# Mutations of a helical minibinder against a Peronosporaceae Tkl protein kinase

A phenylalanine stands out in the binding site of this Tkl protein kinase from Peronosporaceae. It projects from a target helix toward both helices of the starting design, a 64-residue minibinder, and belongs to a hydrophobic surface bordered by polar and charged residues.

Target sequence: MTAGVGTRRWMAPEVMMGKRYDTSADIFSFGVVLSELDSHQPPYARVIEFMTSESGEKVTETRLAEMVATGRIRIEFSSKAPAALVNLGLACVNLDSRARPSASEVHYELEKILRKYQKYTL

Starting binder sequence: MKLSEKLEALFEELREAAREIIETDLSWEEKLIAFIERGMDYLARIEEVVEEAEEEEEEEEEEQ

Co-folded model of the target and the binder:
């Protein structure tokens, strides 16, 4: 899972390091989009704002990638997000790609969340 | 088209859908609901794309 310029924030750290790809990298990217949907901001916006105010310098994409890969930062969720969504998103971005849920498992968890909000069977 | 390119295209579709949803006037809950439906489709599609690519590789190997 490799994308063009401007998508590095959604890339799994092992892909950024040139390791072999599999669909667990897509699961990581999905988790990042979940955080973006929840916050309505680009990934890591809060961290970038904080670091910029402290140093006055722009945070590079390379610096962000290093911080993500080393576990110093990760996606965050707002207080509005139900626990099921937060737990799912954080599982998707596990640094250990083998610990991430499969696409089917993520699908199932999303289905459960959706039913709770819509009060329908899907 | 290569598997990686197919997966990239699917992800870009998902990312654009998320951006479009975020920019609507919907409530946070409505945006989440809309996105979950798109996310579930994406997750099903990446499994299909991988399965199709594996079938294509098997057919090519058998013809050699």
């Amino acid at each position: 899972m490799t994308a063009g310029v401007g998508t590095r924030r959604w890339m799994a750290p092992e892909v950024m390091m040139g390791k072999r790809y599999d669909t667990s990298a897509d699961i990581f990217s999905f988790g990042v989009v979940l955080s973006e949907l929840d916050s309505h901001q680009p990934p890591y916006a809060r961290v970038i704002e904080f670091m910029t105010s402290e140093s006055g310098e722009k945070v590079t994409e390379t610096r962000l990638a290093e911080m993500v890969a080393t576990g110093r930062i990760r996606i965050e969720f707002s207080s509005k997000a139900p626990a099921a969504l937060v737990n799912l998103g954080l599982a998707c971005v596990n640094l250990d790609s083998r610990a991430r849920p499969s696409a089917s498992e993520v699908h199932y968890e999303l289905e459960k969340i959706l039913r709770k909000y819509q009060k329908y069977t899907l | 088209m290569k598997l990686s390119e197919k997966l990239e295209a699917l992800f870009e579709e998902l990312r654009e859908a998320a951006r479009e949803i975020i920019e609507t006037d919907l409530s946070w809950e409505e945006k989440l609901i809309a996105f979950i439906e798109r996310g579930m489709d994406y997750l099903a599609r990446i499994e299909e794309v991988v399965e199709e690519a594996e079938e294509e590789e098997e057919e090519e190997e058998e013809e050699q």

All structures, and all effects of mutation on binding, are computed rather than measured. Each step mutates the best design so far, called the incumbent, and is compared with it.

## Step 1: R15V and L32F

Together, R15V in helix 1 and L32F in helix 2 reduce predicted binding. The arginine lies against target W10, whereas valine only grazes target V33. At position 32, phenylalanine keeps leucine's contacts with target L85 and Y117 and adds I113. Lost packing on the tryptophan or an oversized ring could be responsible, but the pair does not separate them.

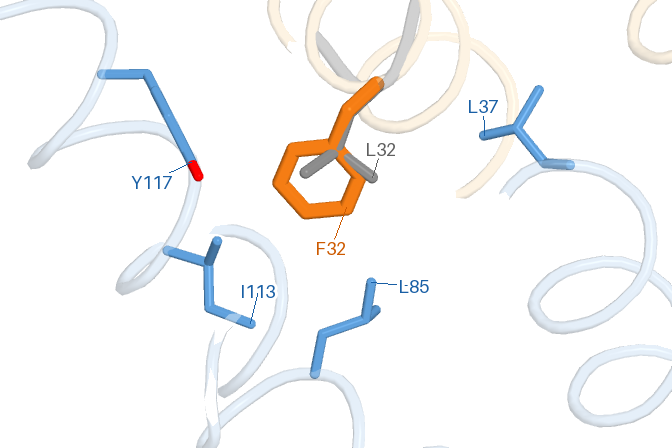
L32F beside target L37, L85, I113 and Y117, with the old side chain in gray, the new one in orange and target residues in blue. Each close-up shows one of several predicted models, with close polar atoms joined by dashes; the text goes by what most predictions agree on, which may be fewer bonds.

## Step 2: E29S

E29S, early in helix 2, is predicted to be neutral. Serine rests against target Y117 as glutamate does, suggesting that this contact needs neither a long side chain nor a negative charge. The starting design remains the incumbent.

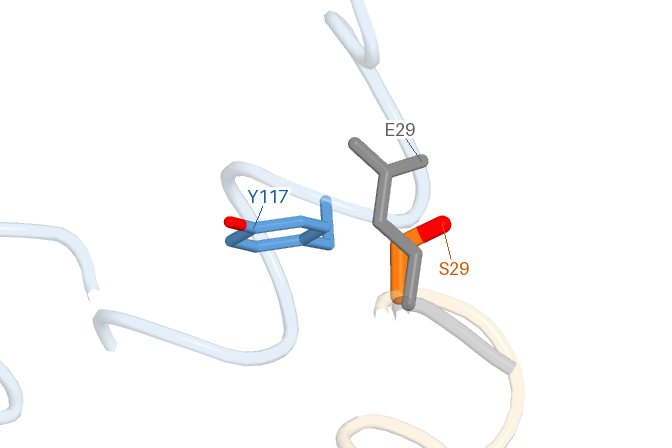
E29S next to target Y117.

## Step 3: E12R and W28Y

With E12R in helix 1 and W28Y in helix 2, computed binding goes up. Glutamate 12 only brushes target T7, and arginine finds no lasting partner. Tryptophan 28 hydrogen bonds to both the backbone and side chain of target D38 and packs against D38, K80, A81 and P82. The smaller tyrosine retains a hydrogen bond to D38 and the packing on D38 and K80, while binder L32 now meets target P82.

An aromatic ring with a hydroxyl suits an aspartate beside a lysine, but the gain could also come from the charge reversal at position 12. Both mutations are carried forward.

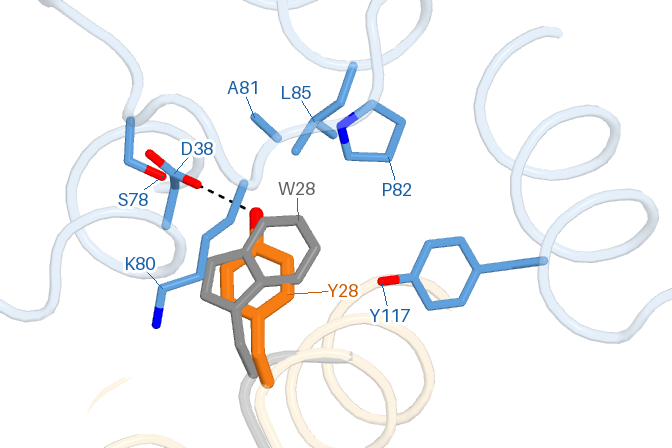
W28Y among target D38, K80, A81, P82 and their neighbours.

## Step 4: I36M

I36M, in the middle of helix 2, leaves predicted binding essentially unchanged. Methionine covers the same hydrophobic patch as isoleucine, target L110, I113 and L114, and extends to Y117. The patch appears to accept either nonpolar shape, with no evident reward for the extra reach. Isoleucine stays.

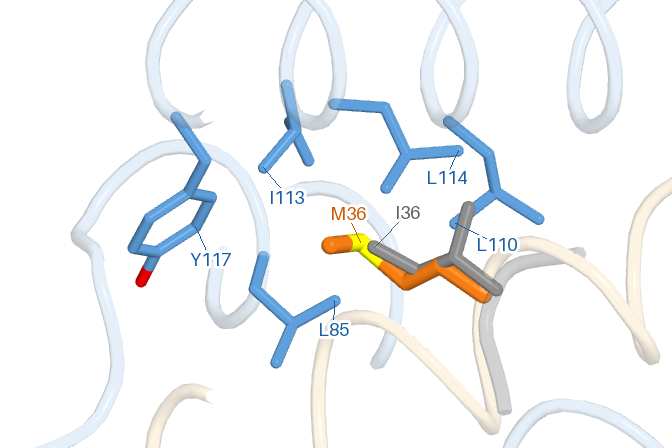
I36M against target L85, L110, I113, L114 and Y117.

## Step 5: E29D and Y42K

The helix 2 pair E29D and Y42K is predicted to impair binding. Aspartate 29 stays against target Y117 and adds a hydrogen bond to it. Tyrosine 42 packs against target F30, the site's central phenylalanine, but lysine makes no persistent contact. Losing this aromatic pairing is a plausible cause, although the step does not isolate it. Neither mutation is kept.

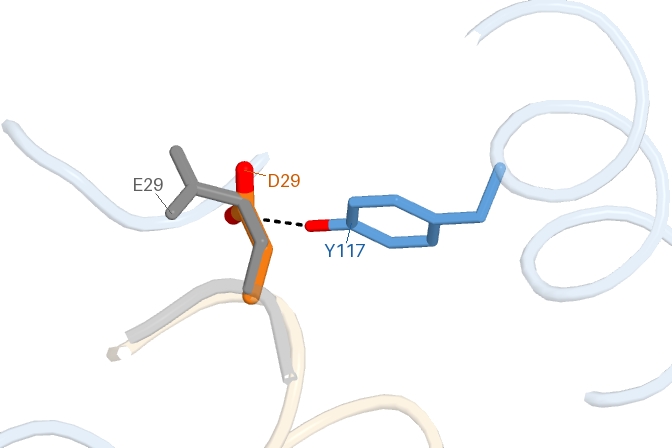
E29D alongside target Y117.

## Step 6: Y28L and Y42W

Computed binding goes down when Y28L and Y42W are combined in helix 2. Leucine cannot form tyrosine's hydrogen bond to target D38, loses the packing on K80, and only skims L37, D38 and H40. Tryptophan 42 preserves the contact with target F30 and also lies against D26. The contacts point toward position 28, though a cost from the bulkier ring at 42 cannot be excluded. The incumbent keeps both tyrosines.

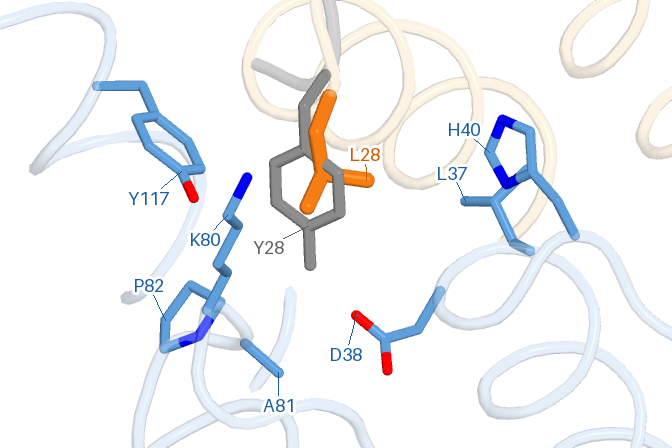
Y28L near target L37, D38, H40 and K80.

## Step 7: L43Q

L43Q in helix 2 is predicted to be beneficial. Leucine touches target F30, A103, V106 and H107, while glutamine retains only A103 and V106. Elsewhere, binder S4 gains target Y21 and binder L7 gains target D22 and T23, while binder I33 and I46 lose their packing on target L114 and A103, respectively.

The local contacts alone do not explain the improvement. One possibility is that glutamine lets the binder settle with the start of helix 1 closer to the target. L43Q joins the incumbent.

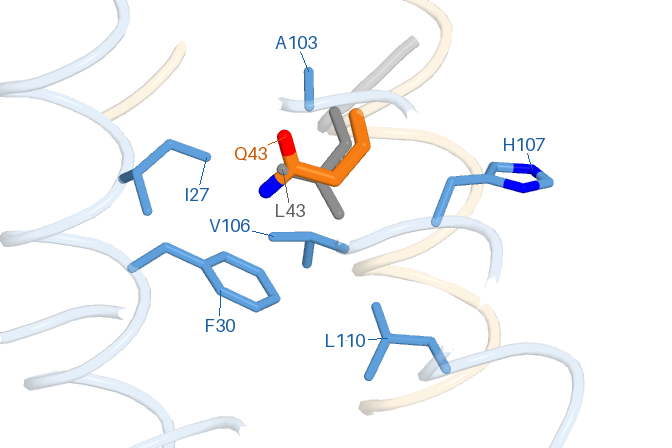
L43Q with target F30, A103, V106 and H107 around it.

## Step 8: E37L

Predicted binding is about the same after E37L in helix 2. Both side chains lean on target L114. Although leucine might seem the better partner for another leucine, glutamate's methylene groups may already supply what this contact needs. The mutation is not retained.

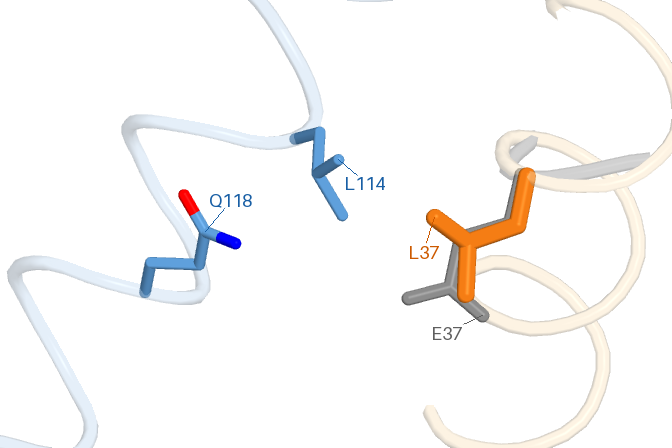
E37L close to target L114 and Q118.

## Step 9: I21W

I21W in helix 1 is predicted to be deleterious. Isoleucine makes only glancing contact with target L37, and the much larger tryptophan does no more. Binder K31 gains a hydrogen bond to target H40, so the contacts offer no clear reason for the decline. The incumbent stands.

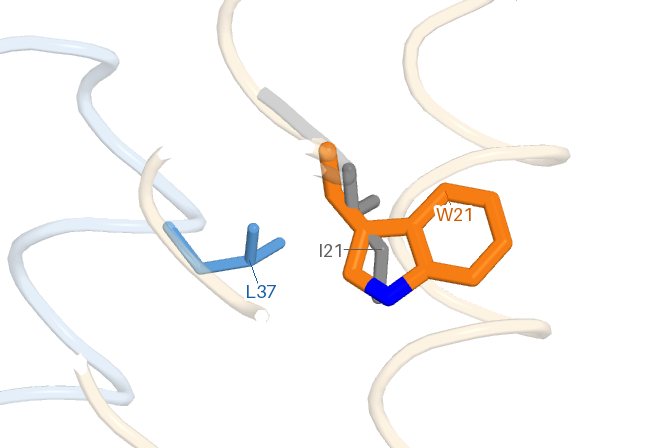
I21W and target L37.

## Step 10: F11M

With F11M in helix 1, computed binding holds steady. Phenylalanine sits against target W10, S29 and V33; methionine keeps S29 and exchanges the others for F30. A flexible hydrophobic side chain can apparently serve here as well as a ring, by using a different part of the surface. Phenylalanine is kept.

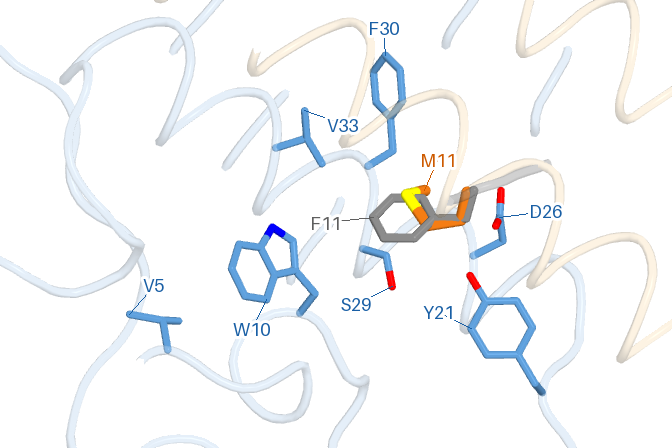
F11M amid target W10, S29, F30, V33 and nearby residues.

## Step 11: I22Y and I33D

Predicted binding is reduced by I22Y in helix 1 together with I33D in helix 2. Isoleucine 22 fits against target E36, L37 and H40. Tyrosine gives up E36 and L37, reaches target M1, and hydrogen bonds to the backbone of H40 while still packing on it. Aspartate 33 keeps the contact with target Y117 and adds L114, placing a charge beside a nonpolar side chain. Either that mismatch or the lost packing at position 22 might outweigh the new bond, and the pair is discarded.

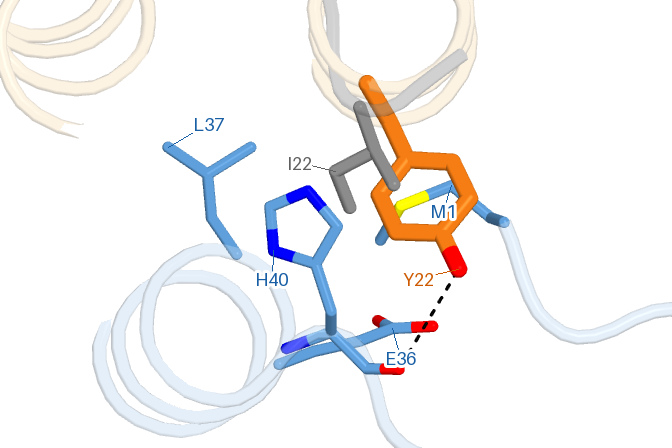
I22Y beside target M1, E36, L37 and H40.

## Step 12: I33L and F35Y

I33L and F35Y, both in helix 2, lower computed binding. Each keeps its predecessor's partners: target Y117 for position 33, and target F30, V33, L34 and L37 for position 35. Apart from binder E47 losing its packing on target A103, the contacts reveal little. Putting a hydroxyl into the hydrophobic surroundings of position 35 could be costly, but the altered branching at 33 may also matter. Neither is carried forward.

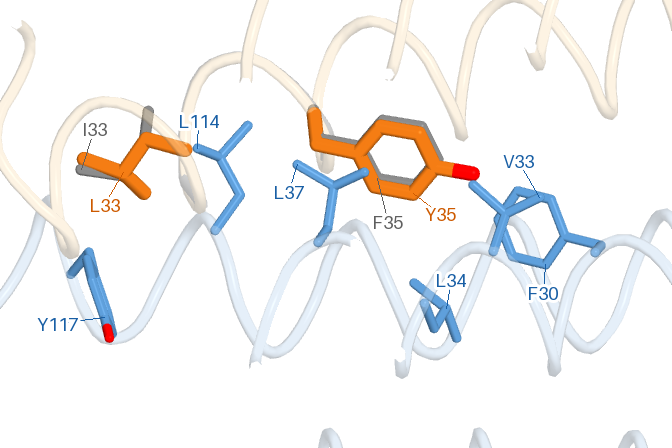
F35Y and I33L with target F30, V33, L34, L37, L114 and Y117.

## Step 13: L7V

L7V, early in helix 1, is predicted to impair binding severely. Leucine spans target Y21, D22 and T23, where a loop enters a helix, whereas valine touches only D26. Binder S4 and E8 also lose target Y21, and binder Y42 loses the hydrogen bond it makes to target D26 in the incumbent. Leucine's extra reach seems to seat this whole end of the interface in a way the shorter, β-branched valine cannot. Leucine stays.

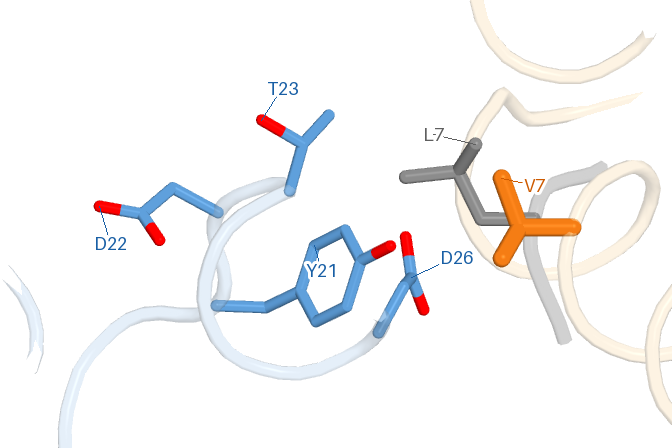
L7V facing target Y21, D22, T23 and D26.

## Step 14: K31S

K31S in helix 2 has no appreciable effect on predicted binding. Lysine lies along target H40, while serine makes only marginal contact with H40 and L37. Binder I21 now packs against target L37, so the lysine's contact is either of little value or compensated. The incumbent is unchanged.

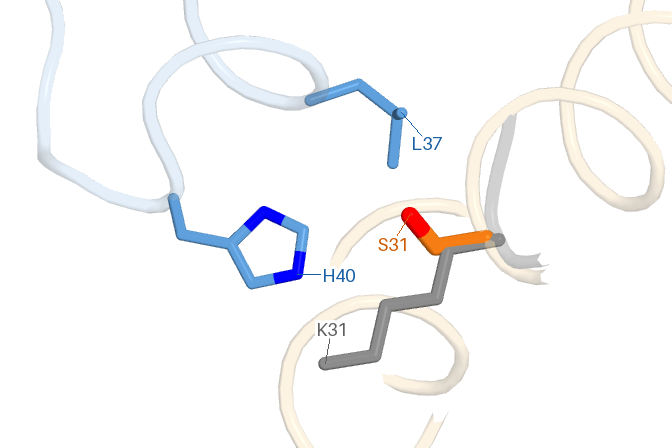
K31S near target L37 and H40.

## Step 15: Y28L

On its own, Y28L in helix 2 sends computed binding sharply down. Tyrosine hydrogen bonds to target D38 and packs against D38 and K80. With leucine, the binder cannot be placed reliably on the target, so no new contacts can be described.

The result agrees in direction with step 6, where the decline is smaller but positions 42 and 43 differ. Tryptophan and tyrosine both offer a ring and a hydrogen bond donor, and leucine's lack of these probably accounts for the loss. Tyrosine is retained.

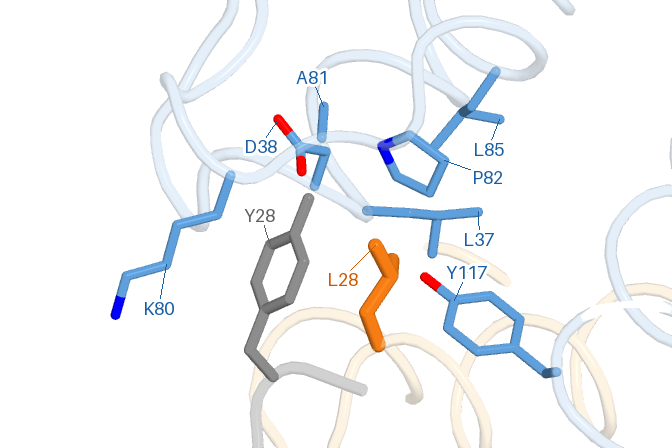
Y28L shown with target D38, K80, A81, P82 and surrounding residues.

## Step 16: F11K and V50N

F11K in helix 1 with V50N in helix 2 is predicted to be strongly deleterious. Lysine forms a salt bridge with target D26 and still touches S29, but abandons phenylalanine's contacts with W10 and V33. Binder S4 also loses target Y21, and binder L7 loses target D22 and T23. Position 50 scarcely reaches target T23 as either residue.

Since methionine is tolerated at position 11, a likely reading is that a salt bridge cannot repay the loss of hydrophobic packing, although V50N may contribute. Both mutations are dropped.

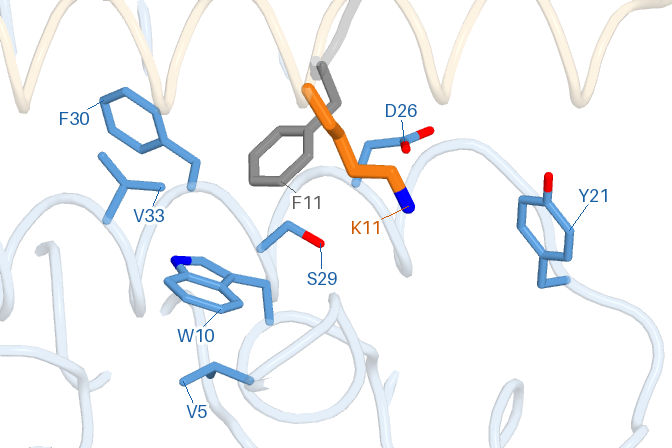
F11K among target W10, D26, S29, F30 and V33.

## Step 17: E8G and I46L

Combining E8G in helix 1 with I46L in helix 2 reduces predicted binding. Glycine loses glutamate's contact with target Y21, while leucine 46 turns a faint contact with target D26 into packing. Binder L7 slips from target D22 and T23, and binder Y42 loses its hydrogen bond to target D26. Glycine may loosen helix 1, or leucine may disturb the surroundings of the aspartate; the two effects are not separated. The incumbent remains.

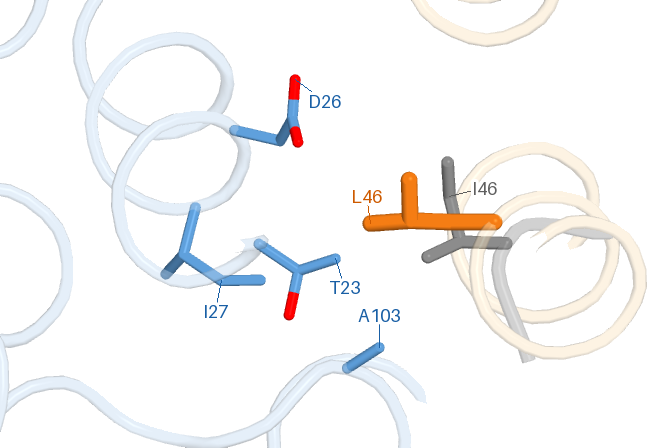
I46L next to target T23, D26, I27 and A103.

## The design with E12R, W28Y and L43Q

The best design overall is the incumbent from step 7, carrying E12R, W28Y and L43Q. Its predicted binding is greatly improved over the start, and its interface is modelled with confidence.

Final binder sequence: MKLSEKLEALFRELREAAREIIETDLSYEEKLIAFIERGMDYQARIEEVVEEAEEEEEEEEEEQ

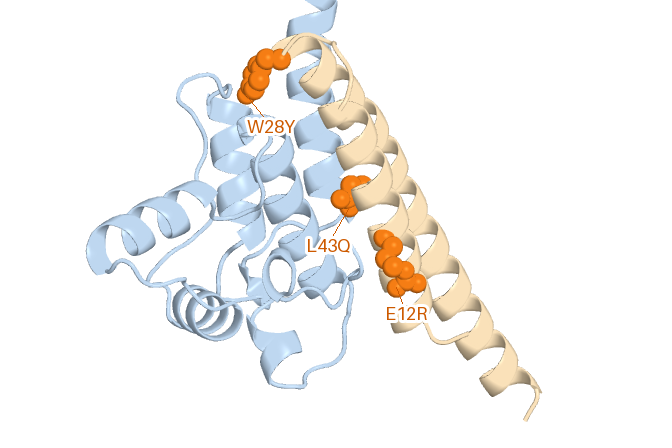
The final complex, with the target in pale blue, the binder in pale orange and side chains that differ from the start as orange spheres.

The predictions favor a binder with a hydrophobic centre. Binder F11, L14, F35 and Y42 cover the target helix bearing F30, while binder L32 and I36 cover the patch around target L85 and I113. Methionine is an acceptable alternative at positions 11 and 36.

The clearest preferences lie at the two ends of the interface. Binder position 7 favors leucine, which reaches target Y21, D22 and T23, and position 28 favors an aromatic hydrogen bond donor facing target D38. Glutamine is preferred to leucine at position 43, and binder E47, never mutated here, supplies hydrogen bonds to target S104. Positions 29 and 31 tolerate serine, and position 37 tolerates leucine.

The predictions argue most strongly against valine at position 7 and leucine at 28, and also against tryptophan at 21. With less certainty, because the evidence comes from paired mutations, they discourage charges at 11, 33 and 42, a hydroxyl at 35 and glycine at 8. Throughout, they favor preserving hydrophobic packing over trading it for a new hydrogen bond or salt bridge.